Reading a minibinder interface on a GIY-YIG nuclease family protein

The target is a GIY-YIG nuclease family protein from a Nitrospinota bacterium, possibly just one domain of it.

Target sequence: MERSGGLYVVVLSLPRPALIKVGALGKIPFGAGTYMYVGSAIAGLEQRIARHKARQGKKLRWHIDYLRQRAKWMDALTFSPDGGECALARRVVEAVEGEWAYPRFGASDCRCRGHLAHAPGSASRAISALRSLGGRELAKGGGPAPMRVE

Starting binder, a 77-residue helical miniprotein: QGLSPEDRRELRRSNRRREAFLRRHASRDPRARREAERIIARAERSPDADPRFVRAFGEFLLRHPELRRAWLRLIRQ

The site combines the target's stretch from Pro17 to Pro29, much of it strand, with loop residues Glu99 to Arg104, Cys112 and Arg113. All structures and outcomes here come from computer prediction, with no assay behind them. Substitutions always refer to the binder, and each candidate is built on and compared with the best design so far.

The first candidate is R18I/L62R. Binder Arg18, in helix 1, hydrogen bonds to the backbone of target Lys27, and Leu62, in helix 3, rests on target Arg104. It ranks far worse, with no reliable binding arrangement. Isoleucine cannot make that hydrogen bond, and a new arginine may repel Arg104; either could be responsible.

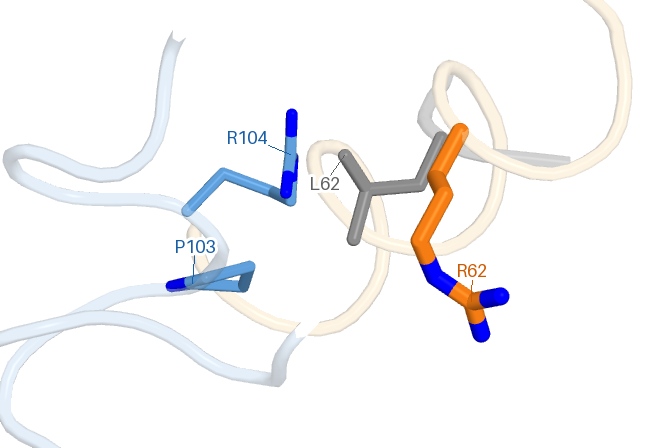
L62R overlaid on the earlier pose near Pro103 and Arg104, with the old side chain gray, the new one orange and target residues blue. Throughout, dashed lines are the polar contacts of just the one model drawn; only those that persist from model to model count as bonds in the text.

E10M/L62E changes Leu62 along with Glu10, which lies against target Leu19 and forms a salt bridge with target Lys27. Predicted binding is weaker, and the placement is uncertain. Glutamate might seem a good partner for Arg104, but any benefit may be outweighed by losing the salt bridge or leucine's packing.

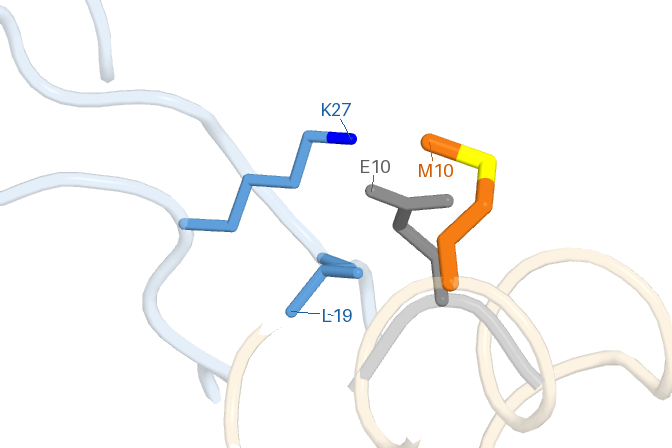
E10M beside target Leu19 and Lys27.

V54D alters a helix 3 valine nestled against target Ile28, Pro29 and Tyr102. It is predicted to be very damaging, and the model cannot settle on a complex. Burying a charge against this largely nonpolar patch is the likely cost.

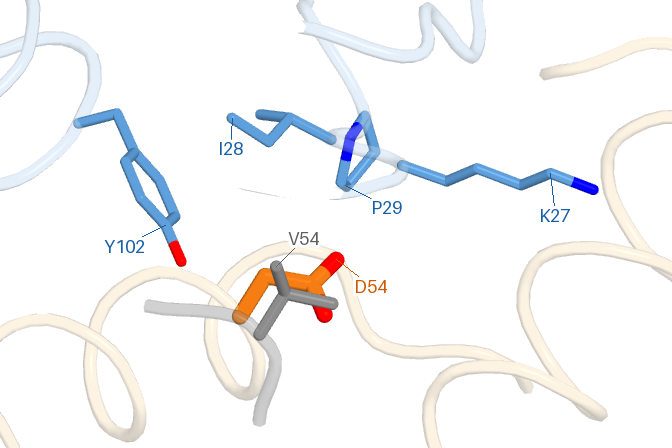
V54D with target Lys27, Ile28, Pro29 and Tyr102.

E10L/V54K replaces the same valine and the glutamate paired with target Lys27. It underperforms badly in silico, again without a dependable pose. Lysine probably suits the patch no better than aspartate, though the salt bridge is removed too.

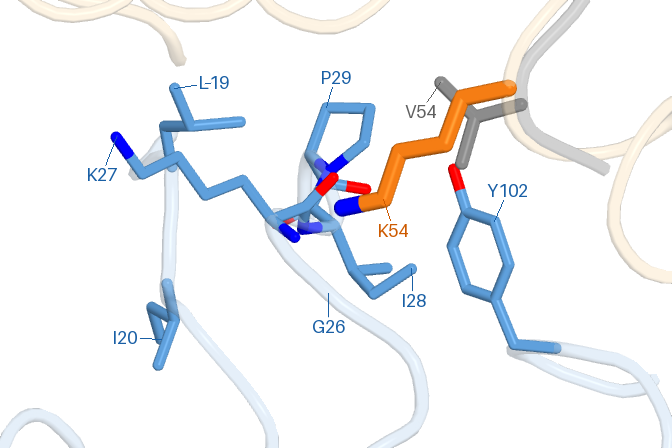
V54K overlaid on the earlier pose near target Ile28, Pro29 and Tyr102.

L3F/L11Y changes two leucines: Leu3, in the opening loop, touches target Pro17 and Ala18, while Leu11, in helix 1, touches target Leu19 and Pro29. The candidate ranks far worse and has no clear docking position. One or both rings may be too bulky here.

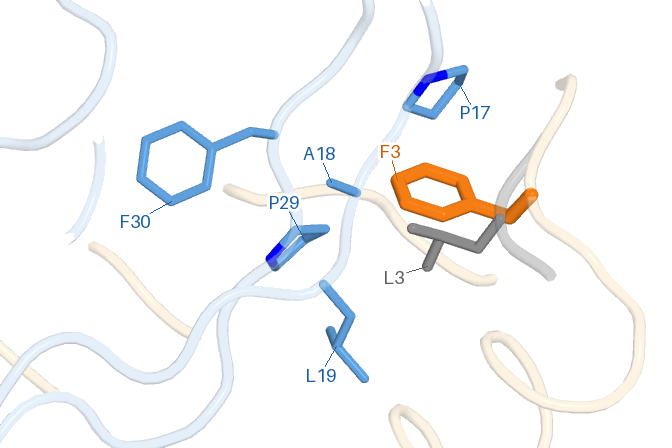
L3F near target Pro17, Ala18 and Leu19.

I75Q changes a helix 4 isoleucine that only grazes target Ala24 and Gly26. The modelled interaction gets much stronger, making this the best design so far. Gln75 sits against Ala24, while binder Arg68 gains contact with target Arg104 and binder Leu72 with target Leu25. Glutamine's flexible, polar side chain may let the helix settle closer.

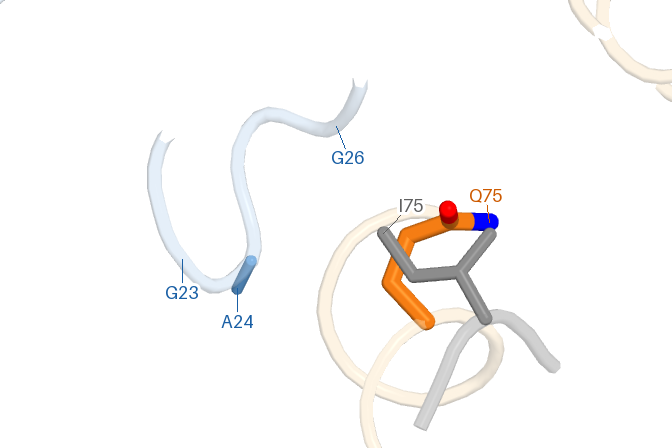
I75Q beside target Gly23, Ala24 and Gly26.

H64F changes a loop histidine with no consistent target contact. It ranks about the same and is not kept. Phenylalanine also stays clear of the target, and binder Leu72 loses its contact with target Leu25 at no apparent cost.

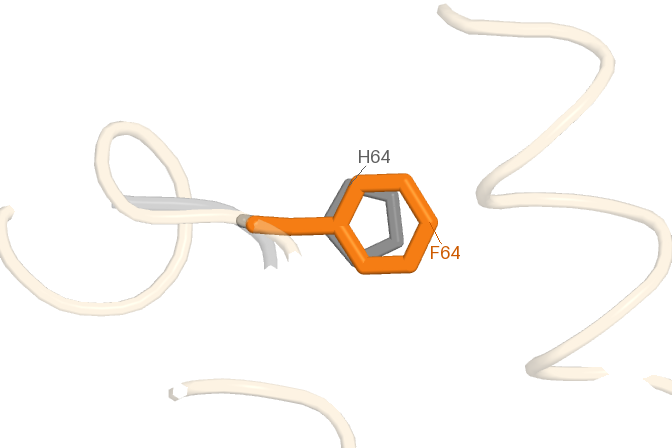
H64F, with no target residue close enough to draw.

L11M/R18L alters the leucine on target Leu19 and Pro29, and the arginine bonded to the backbone of target Lys27. Predicted binding is much weaker, with no trustworthy pose. Methionine is a fairly conservative replacement, which casts suspicion on the lost hydrogen bond, but the two effects cannot be separated.

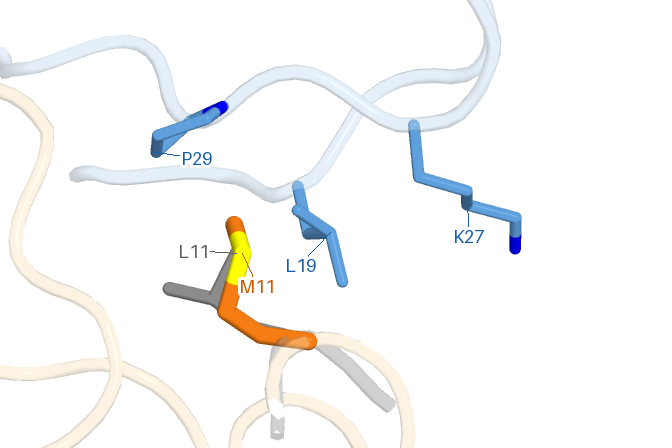
L11M beside target Leu19, Lys27 and Pro29.

R68Q replaces the helix 4 arginine lying against the like charge of target Arg104. It is predicted to be tolerated, without gain, so Arg68 stays. Glutamine hardly reaches Arg104; perhaps relieved repulsion and lost packing cancel.

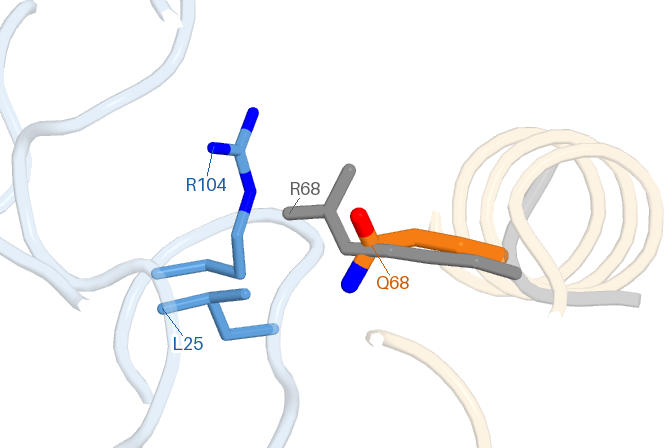
R68Q near target Leu25 and Arg104.

R55I/R68L changes that arginine together with Arg55, in helix 3, which hydrogen bonds to the backbone of target Trp100 and Ala101. It ranks far worse. Ile55 leans on target Tyr102 and Pro103 instead, and Leu68 makes no lasting contact. Binder Val54 touches target Ile28 again and binder Trp71 bonds to the backbone of target Ala24, but binder Leu72 and Gln75 lose their hold on Leu25 and Ala24, respectively. Since position 68 tolerates glutamine, losing Arg55's hydrogen bonds is the likelier cause.

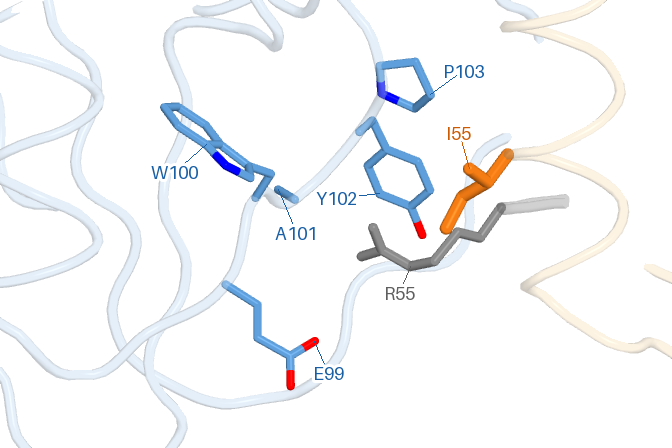
R55I with the target loop from Glu99 to Pro103.

Q75V replaces the glutamine resting on target Ala24. The modelled interaction gets much weaker. Valine still touches Ala24, but binder Arg68 and Leu72 lose the contacts that came with glutamine. Valine and isoleucine both branch close to the backbone and both fare far worse here, suggesting that a stiff, nonpolar side chain seats helix 4 poorly.

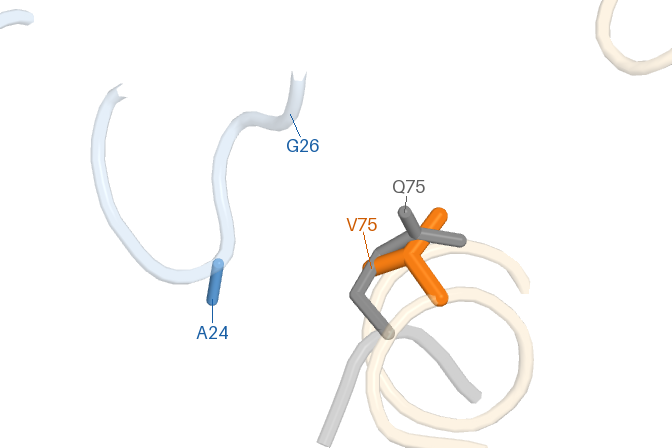
Q75V beside target Ala24 and Gly26.

D7A/L11R changes two helix 1 residues. Asp7 touches target Leu19 and hydrogen bonds to its backbone, while Leu11 covers target Leu19 and Pro29. The pair is predicted to be severely damaging, leaving the complex poorly defined. It removes a hydrogen bond and puts a charge on a nonpolar surface, and either might suffice.

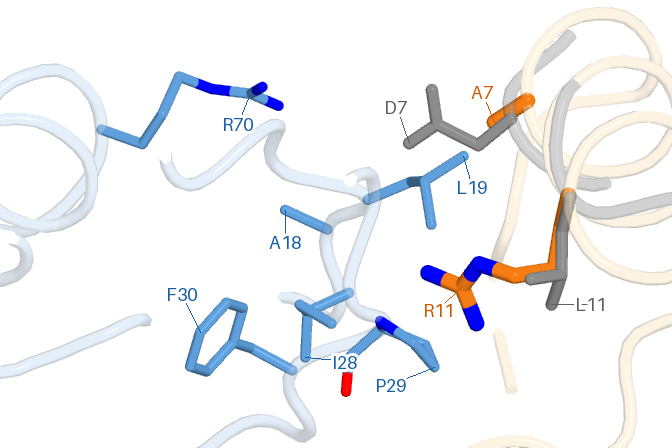
L11R and D7A overlaid on the earlier pose near target Ala18, Leu19 and Pro29.

V54A/W71Y shrinks the valine now touching target Pro29 and Tyr102, and changes a helix 4 tryptophan that brushes target Ala24 and Leu25. It outperforms the best design so far in silico, and both substitutions are kept. Ala54 still packs against Pro29, and Tyr71 is as peripheral as the tryptophan. Smaller side chains may allow a closer fit, but the contacts do not show which change helps.

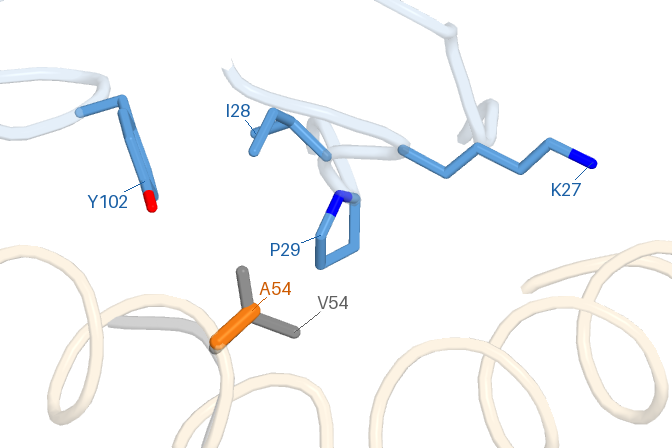
V54A with target Lys27, Ile28, Pro29 and Tyr102.

S14A/L72E changes a helix 1 serine at the edge of target Lys27 and the helix 4 leucine on target Ala24 and Leu25. It ranks better, and both are carried forward. Ala14 remains marginal, Glu72 touches only Ala24, and binder Arg68 no longer packs against target Arg104. These contacts do not explain the gain. Alanine may stabilize the helix, or glutamate may suit the positively charged site.

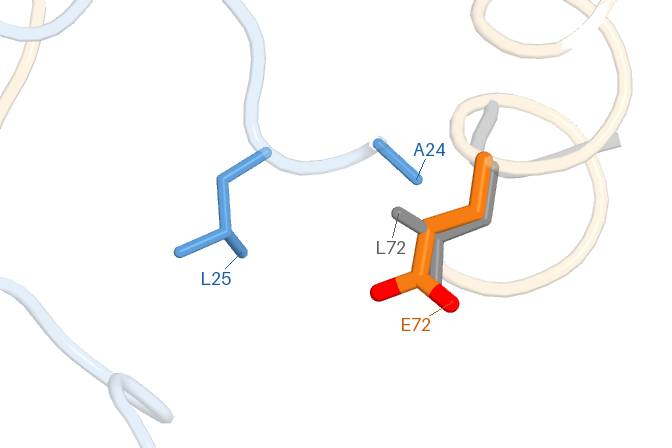
L72E beside target Ala24 and Leu25.

A54L/E59F alters two helix 3 residues. Ala54 sits on target Pro29 and now has a backbone hydrogen bond to target Tyr102, while Glu59 touches target Pro103 and forms a salt bridge with target Arg113. Predicted binding is far weaker. Leu54 reaches target Ile28, Pro29 and Tyr102, Phe59 lies on Pro103 and Arg104, and binder Glu10 gains packing. However, the Arg113 salt bridge disappears, as do binder Asp7's bond to Leu19, binder Arg55's bond to Ala101 and binder Pro51's contact with Pro29. The added bulk may shift the binder off its polar anchors.

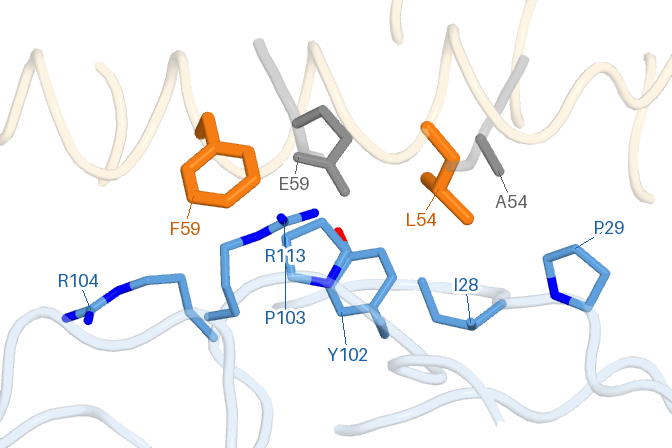
A54L and E59F with target Ile28, Pro29, Tyr102, Pro103, Arg104 and Arg113.

L3T/R18L replaces the leucine on target Pro17 and Ala18 and the arginine that reaches the backbone of target Lys27. It underperforms by a wide margin in silico, with no convincing placement. Threonine offers less nonpolar surface, and every replacement of Arg18 so far has accompanied a large drop, though always alongside another substitution.

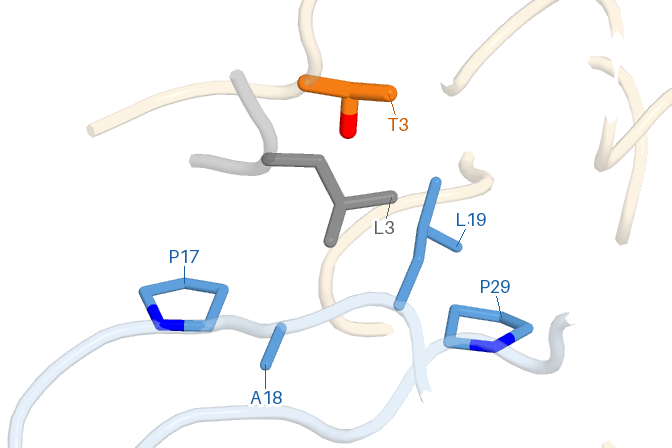
L3T near target Pro17, Ala18, Leu19 and Pro29.

L11I/A41E changes the leucine spanning target Leu19 and Pro29, plus a helix 2 alanine away from the interface. It ranks far worse. Ile11 touches only Leu19, binder Asp7 loses its hydrogen bond there, and binder Ala54 comes off Pro29. Leucine's exact shape probably matters, although Glu41, also clear of the target, could disturb the binder's fold.

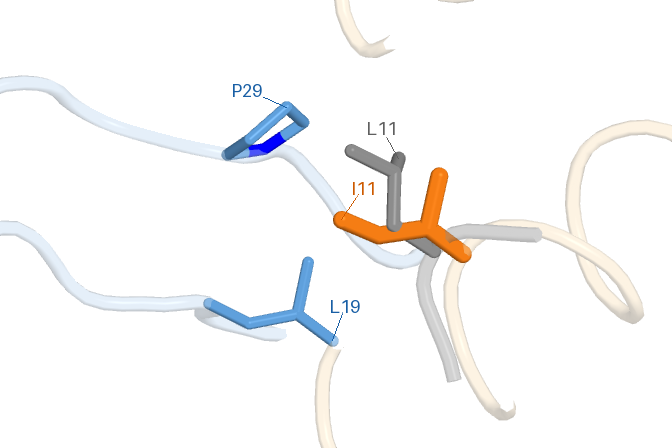
L11I beside target Leu19 and Pro29.

L3A/D7S shortens the leucine on target Pro17 and Ala18 and the aspartate bonded to target Leu19. The modelled interaction gets much weaker, and no dependable complex emerges. Alanine probably covers too little surface, serine may not reach the backbone, or both.

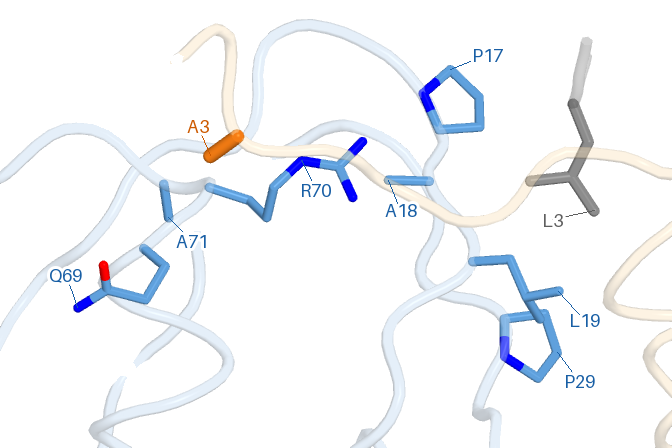
L3A overlaid on the earlier pose near target Pro17, Ala18 and Leu19.

The best design overall is S14A/V54A/W71Y/L72E/I75Q, which ranks far better than the start and has a confidently predicted interface.

Final sequence: QGLSPEDRRELRRANRRREAFLRRHASRDPRARREAERIIARAERSPDADPRFARAFGEFLLRHPELRRAYERLQRQ

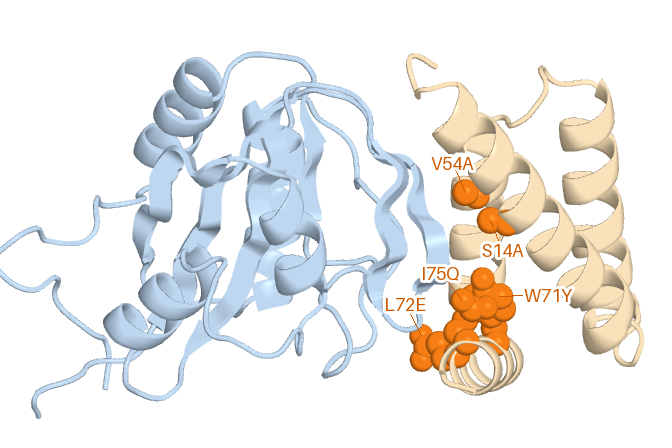
The final complex, with the target pale blue, the binder pale orange and side chains that differ from the start as orange spheres.

Against target Pro17, Ala18, Leu19 and Pro29, the predictions favor leucines at binder positions 3 and 11, with Pro51 and a small, uncharged residue at 54 also covering Pro29. They favor keeping the backbone hydrogen bonds from binder Asp7 to Leu19, Arg18 to Lys27, and Arg55 to Trp100 and Ala101. Salt bridges complete the set: binder Glu10 with Lys27, Glu59 with Arg113 and, in the final model, Arg55 with Glu99. Binder Leu62 rests on Arg104 and Arg113. Most of these preferences come from paired substitutions, so individual contributions are uncertain.

The clearest single gain is glutamine at binder position 75, beside target Ala24, while positions 64 and 68 appear to allow some freedom. The predictions argue against charge or extra bulk at 54, valine or isoleucine at 75, reshaping Leu11, and trading the polar anchors for nonpolar packing.